Substitutions in a minibinder against an Elizabethkingia anophelis sensor protein

Target, from a putative two-component system sensor protein with no kinase domain: MSLNDQIKKDLIDFQLNSHFIYNTLNNIYASAVIKPEIVLEAVQSLANLFRYTSQEVDREFISIKTEMSYIKSFIFLEKLRLKNPGNVILIEEIEEDVLIPPMILIPFVENAFKHGDANDTNNPIFLKIEVKDRIVHFSQSNKIVIKQKDNKSGIRLESVISILKQNYANRWNLSIKKDLIYEVDLTIIAKT

Starting binder, 64 residues: MKILEITLFPDYIVIKYKKGDKRRIYFKNDDNYYEELKKFLKENGFDDEELDYFLYDYFDEDLI

Modelled complex:
């Protein structure tokens, strides 16, 4: 199975995991009763996630803005279930568009919500993407929670590391710090 | 010795310990990079649950 086929399978497994789909649909249903004004954006966000799987994941390279569009839709849907949606902070400082392999940032974001404590107001889920001079810096931090056990879901870090090795040669590094706060820092130098 | 931070570079890793010590470990075979990382972490005291959390690996839910 090619690397691209494995990545697509991992994303499909995550999106079609009954836990994600069931929770997302229940959150949209609950929102339709209490805050009906957000239902259209929620449905559009869900559609955008599936559009990515059907149209973008098979490409060799995509715009980083396309990857961020998925990430923003995912965050929007995850925020629907939070008591304090402001506890998720996303900072975008994209000075230029660059091409990246699909699925290089998405796994970190999905895992932040899987393993992070999105409800602790003293320790927000923090995400930042910076693109300048063809250098992509992605950083993420979240408070460590007791692991929730789940069926196989999400995109494995092994797949991300394989993408990095295959496409960037000597032009990447990935830092993972685990103390009281879980921190990830990814640096890549985008292809010309 | 407790590992605080792991930085992955294309041909090596840097491991920072809580007491400030650092080690650099080189890997030669790109196809084995991830497996050698996992082997190293196990040899340095990571159990399967810590590997899953640190590296986002899955574990089987029906045995709990």
């Amino acid at each position: 199975m090619s690397l691209n086929d494995q990545i697509k399978k991992d994303l499909i497994d995550f999106q079609l995991n009954s836990h994600f789909i069931y929770n997302t649909l229940n959150n949209i249903y609950a929102s339709a009763v209490i805050k009906p004004e957000i239902v259209l954006e929620a449905v559009q966000s869900l559609a955008n996630l599936f559009r990515y799987t059907s149209q973008e994941v098979d490409r060799e390279f995509i715009s980083i803005k396309t990857e961020m569009s998925y990430i923003k839709s995912f965050i929007f849907l995850e925020k629907l279930r939070l008591k304090n949606p402001g506890n998720v902070i996303l900072i975008e400082e994209i000075e230029e568009d660059v091409l990246i392999p699909p699925m290089i940032l998405i796994p970190f974001v999905e895992n932040a919500f899987k393993h992070g404590d999105a409800n602790d107001t003293n320790n927000p889920i923090f995400l930042k993407i910076e693109v300048k001079d063809r250098i992509v810096h992605f950083s993420q931090s979240n408070k460590i929670v007791i692991k929730q056990k789940d069926n196989k879901s999400g995109i494995r870090l092994e797949s991300v590391i394989s993408i990095l090795k295959q496409n960037y040669a000597n032009r990447w590094n990935l830092s993972i710090k685990k103390d009281l706060i879980y921190e990830v820092d990814l640096t890549i130098i985008a292809k010309t | 010795m407790k590992i605080l931070e792991i930085t992955l570079f294309p041909d090596y890793i840097v491991i920072k310990y809580k007491k400030g010590d650092k080690r650099r470990i080189y890997f030669k075979n790109d196809d084995n990079y991830y497996e050698e990382l996992k082997k190293f972490l196990k040899e340095n005291g990571f159990d399967d649950e810590e590997l899953d959390y640190f590296l986002y690996d899955y574990f089987d839910e029906d045995l709990i």

The binder's first strand pairs with the target strand running from W172 to K178, while its helices reach the neighboring helical face at L157, E158 and I161. Residues numbered above 100 belong to the target, the rest to the binder. All structures here are computed, and every binding outcome comes from assessing those modelled interfaces, with nothing measured. Each trial is compared with the baseline, the best design so far.

Trial 1. E5D, F9L, F54Y and L55F together are predicted to impair binding. In the baseline, E5 hydrogen-bonds to target S175, F9 rests on N173, F54 lies against I176 and K178, and L55 meets L157. The variant cannot be placed reliably, so which contacts suffer is unknown.

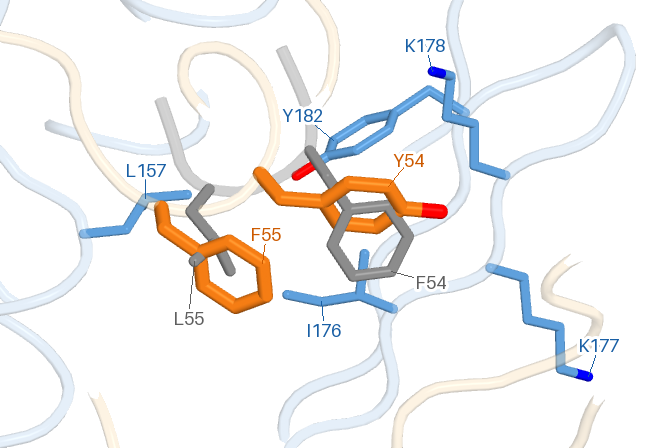
F54Y and L55F near target L157, I176, K178 and Y182, with old side chains gray, new ones orange and target residues blue. In every panel, a dashed line is a polar contact in that particular model; the text follows the consensus of the predictions, so the two can differ.

Trial 2. With L8E, D11S, Y34W and Y56I, predicted affinity falls. L8 normally sits among target I161, W172 and L174, where a carboxylate would be costly to bury, and Y56I removes a hydroxyl that bonds to Y182. Both are plausible causes, but the new pose is uncertain.

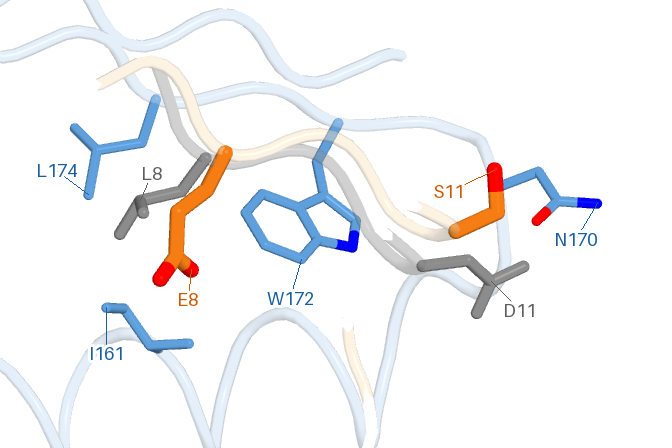
L8E and D11S beside target I161, N170, W172 and L174.

Trial 3. The combination E5K, F9V, Y56D and Y58L is predicted to be deleterious. It puts a positive charge beside target K177 and swaps the Y56 ring, which contacts F108, N111 and Y182, for a small acid. Either could hurt, though no dependable pose emerges to check.

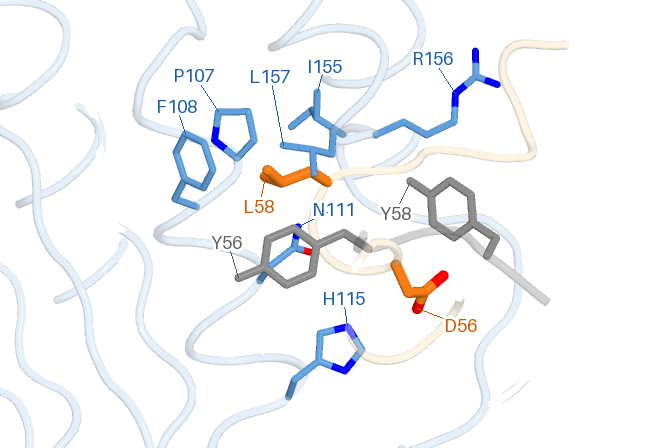
Y58L and Y56D, overlaid on the earlier pose, near target F108, N111, H115 and L157.

Trial 4. E35D alone is predicted to be neutral. E35 sits near the like charge of target E158, while the shorter aspartate makes no lasting contact. That repulsion apparently costs little, and the baseline keeps E35.

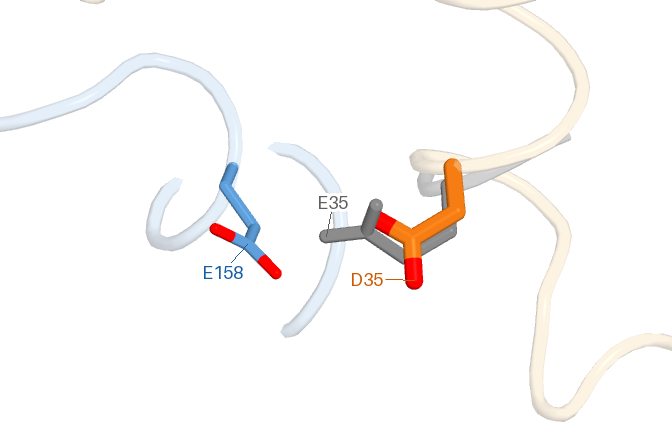
E35D beside target E158.

Trial 5. L4E, I6N, E49G and I64Q are predicted to destabilize the complex severely. L4 and I6 make backbone hydrogen bonds to target K178 and I176, whereas E49 and I64 contribute little contact. Polar replacements may unsettle the pairing strand, but the model finds no trustworthy placement.

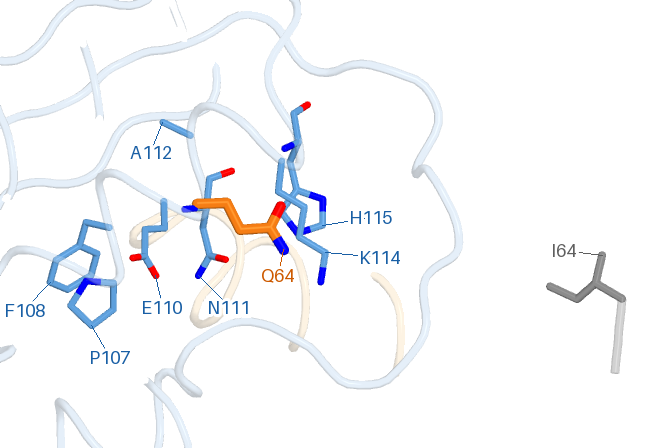
I64Q, overlaid on the earlier pose, near target F108, N111, K114 and H115.

Trial 6. Y34F leaves predicted affinity about the same. Without its hydroxyl, the ring still lies against target E158 and I161 and also reaches L157. The hydroxyl seems dispensable, but the baseline is unchanged.

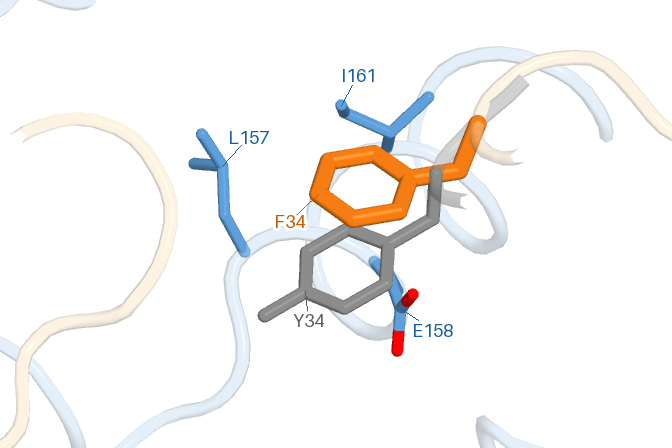
Y34F with target L157, E158 and I161.

Trial 7. I6V, L55F, D60G and E61I are predicted to improve binding, and become the baseline. The pose shifts. V6 keeps the backbone bond to target I176, F55 gives up the L157 contact, G60 grazes R156, and I61 settles against E158. Elsewhere, K2 gains a salt bridge to D179, T7 bonds to S175 and D57 meets K178, while L4 and L8 lose some packing. Removing two acids near E158 may help, but no substitution can be credited separately.

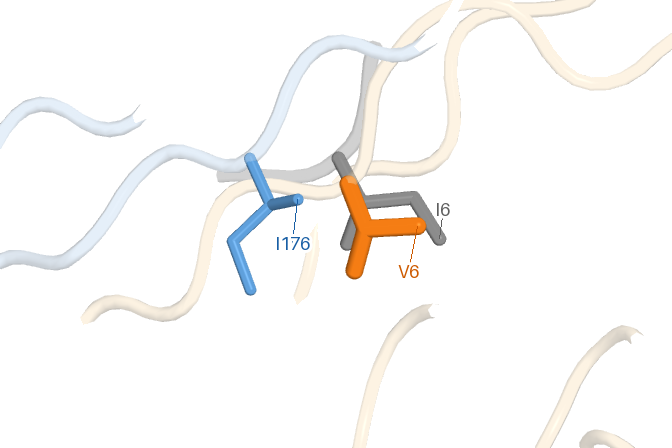
I6V next to target I176.

Trial 8. Adding I3Y, E5Y, D30Y and I61N makes the design much less likely to bind, by the model. I3 and D30 are marginal contacts, but E5 bonds to target S175 and lies along K177, and I61 rests on E158. Changing those two is a reasonable suspect, although the variant's pose is unresolved.

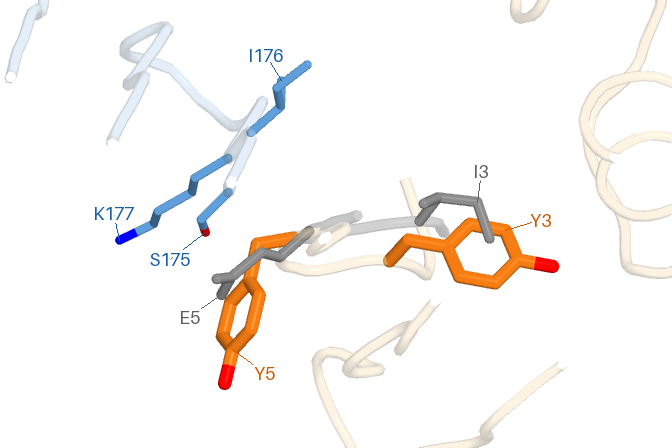
E5Y and I3Y near target S175, I176 and K177.

Trial 9. P10G, K19S, Y33M and I64L are predicted to stabilize the complex, and all four carry forward. M33 contacts target I161, where Y33 only brushed K165, plausibly a better hydrophobic match. G10 touches the A169 to W172 region more lightly than proline, and S19 and L64 make no persistent contact. L4 regains K177, L8 regains L174, and K18 replaces K2 as the partner of D179, although T7 loses its bond to S175.

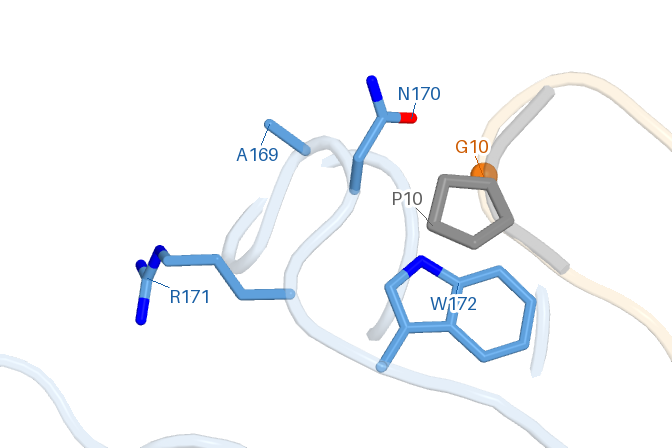
P10G beside target A169, N170, R171 and W172.

Trial 10. Predicted affinity falls sharply with E5Y, V6S, D11S and F59L. In this baseline, F59 spans target I161 and I176, a hydrophobic surface that leucine might cover less fully. Serine also favors strands less than valine, and the E5 carboxylate is gone. Without a credible pose, these explanations remain tentative.

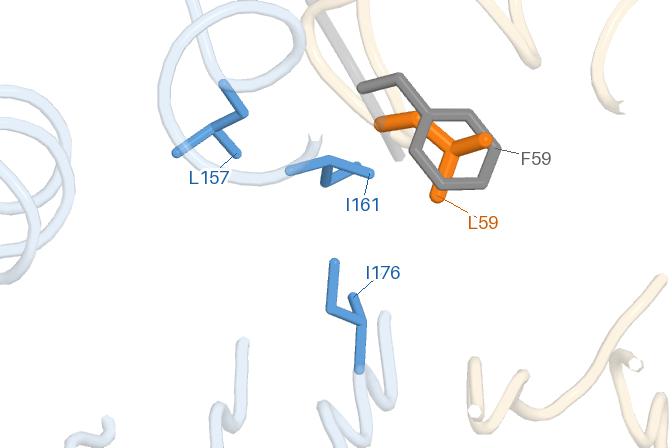
F59L with target L157, I161 and I176.

Trial 11. L8Y, D11N, D52E and Y56W are predicted to be strongly deleterious. Yet Y8 keeps the contacts with target I161, W172 and L174, N11 still skims N170, and E52 retains the salt bridge to K149. W56 moves from K149 to K152 and G154. The larger rings may fit awkwardly, but the contacts do not explain so large a loss.

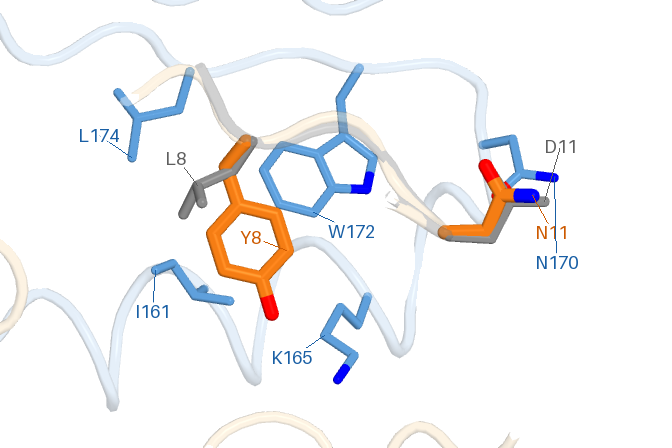
L8Y and D11N near target I161, N170, W172 and L174.

Trial 12. The set L4Y, G10L, Y56K and Y58L is predicted to impair binding greatly. Y4 preserves the old contacts, and L10 presses against target K165, A169 and N170. However, K56 leaves K149, as like charges might, and L58 trades K178 for Y182. The Y53 contact with K149, D57 with K178 and L8 with L174 also disappear, suggesting a wider disturbance.

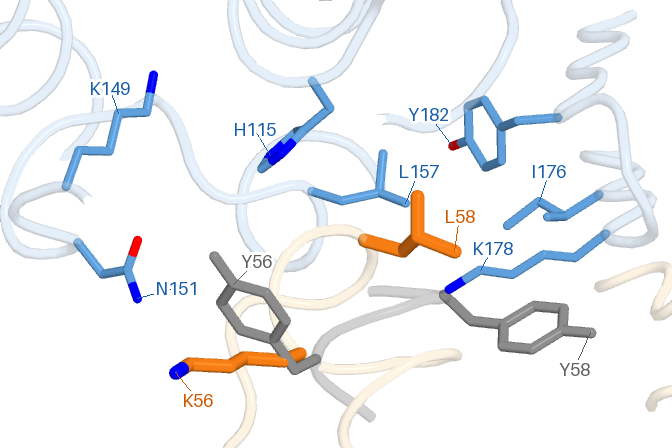
Y58L and Y56K near target K149, I176, K178 and Y182.

Trial 13. With I3F, T7S, M33F and D52E, binding is predicted to weaken substantially. F3 remains peripheral, F33 still meets target I161, and S7 gains a hydrogen bond to S175. Meanwhile the salt bridge from position 52 to K149 is lost, as are the links from E5 to S175 and K18 to D179. Since E52 kept its bridge in trial 11, the extra length alone need not break it.

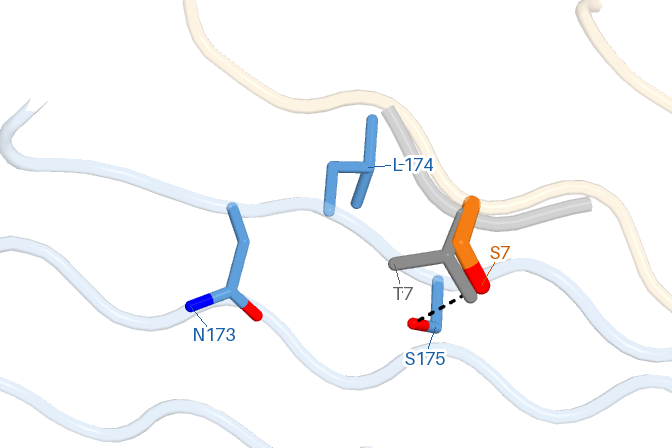
T7S with target N173, L174 and S175.

Trial 14. L4D, E5H, L8A and Y58F are predicted to destabilize the complex. D4 gains a salt bridge to target K177 but loses the backbone bond to K178, and H5 no longer bonds to S175. A8 keeps its backbone bond and W172 contact but loses packing against I161 and L174. F58 retains only I176, and D62 parts from K149. The new charge pair apparently cannot offset these losses.

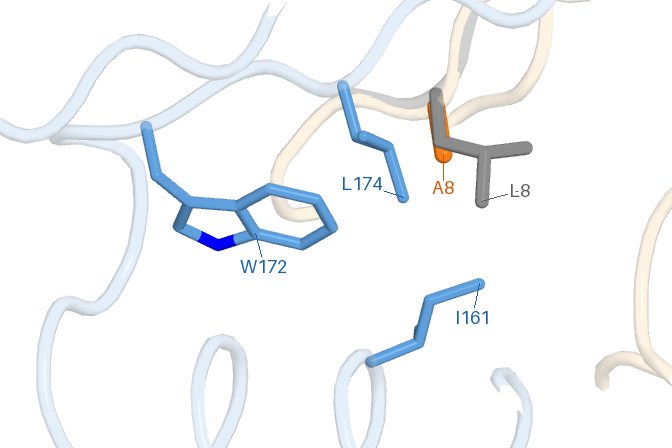
L8A facing target I161, W172 and L174.

Trial 15. I3V, L8A, D57V and F59I make binding far less likely, by the model. Valine cannot keep the D57 salt bridge to target K178, and both side chains shrinking at positions 8 and 59 normally contact I161. Underfilling that surface is a plausible cause, though the binder's placement is too uncertain to confirm it.

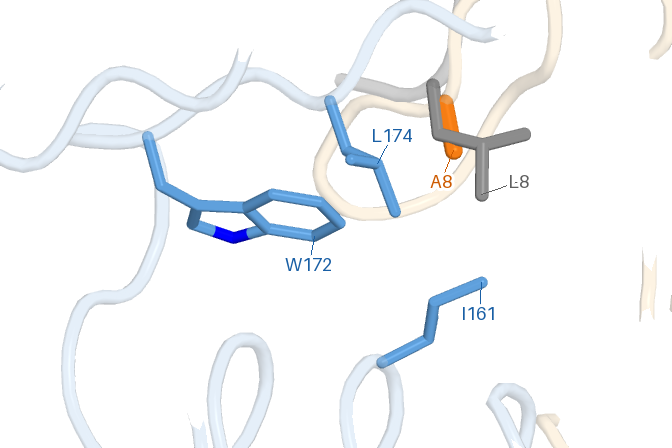
L8A shown with target I161, W172 and L174.

Trial 16. K18F by itself is predicted to be neutral. The salt bridge to target D179 gives way to ring contact with the same residue. Either the bridge is worth little or the packing compensates, and K18 stays.

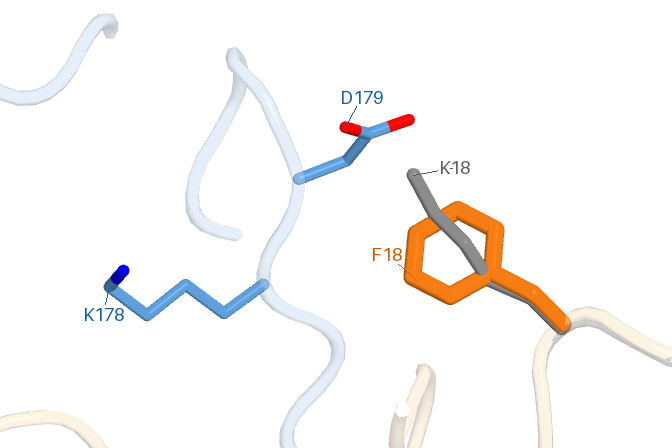
K18F beside target K178 and D179.

Trial 17. Y34F, now in a different background, is predicted to be beneficial and is kept. Y34 touches only target E158, whereas F34 also reaches I161, and M33 gains contact with W172. In trial 6, the tyrosine already reached I161, which may explain why the same substitution made no clear difference there.

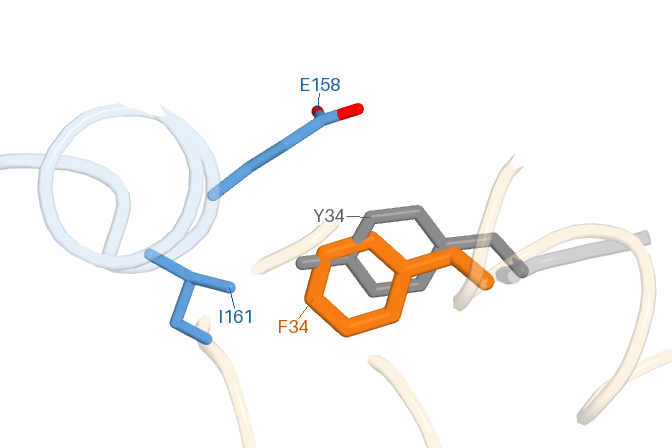
Y34F with target E158 and I161.

The best design is the one from trial 17, carrying I6V, P10G, K19S, Y33M, Y34F, L55F, D60G, E61I and I64L. Its interface is modelled confidently, and it is predicted to bind far better than the start.

Final sequence: MKILEVTLFGDYIVIKYKSGDKRRIYFKNDDNMFEELKKFLKENGFDDEELDYFFYDYFGIDLL

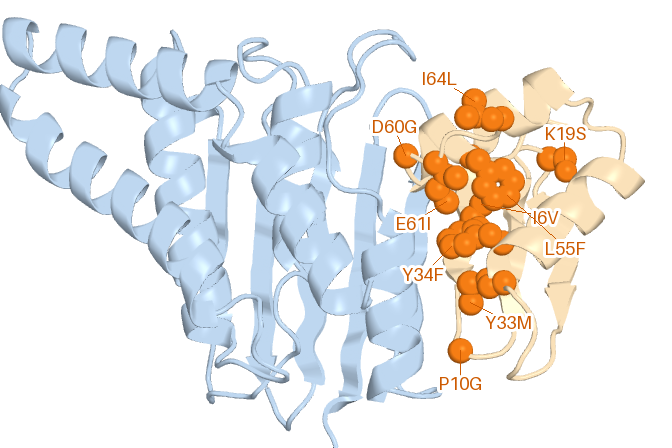
The final complex, with the target pale blue, the binder pale orange and side chains that differ from the start as orange spheres.

For this target, the predictions favor a paired strand backed by hydrophobic packing. Binder L4, V6 and L8 make backbone bonds to target K178, I176 and L174, while polar E5 and T7 hydrogen-bond to S175. The surface formed by I161, W172, L174 and I176 suits leucine at 8, methionine at 33 and aromatic rings at 34, 58 and 59, with I61 against E158. Of the retained substitutions, only Y34F shows a predicted gain in isolation, and that depends on the background.

Around this core, the predictions favor acids facing the target's lysines, with D52 and D62 at K149 and D57 at K178, plus tyrosine at 56. Position 18 accepts either lysine or phenylalanine. They disfavor polar residues at 4 and 6, replacing E5, L8 or Y56, and shrinking F59. Those warnings all come from combined substitutions, so each is provisional for any single position.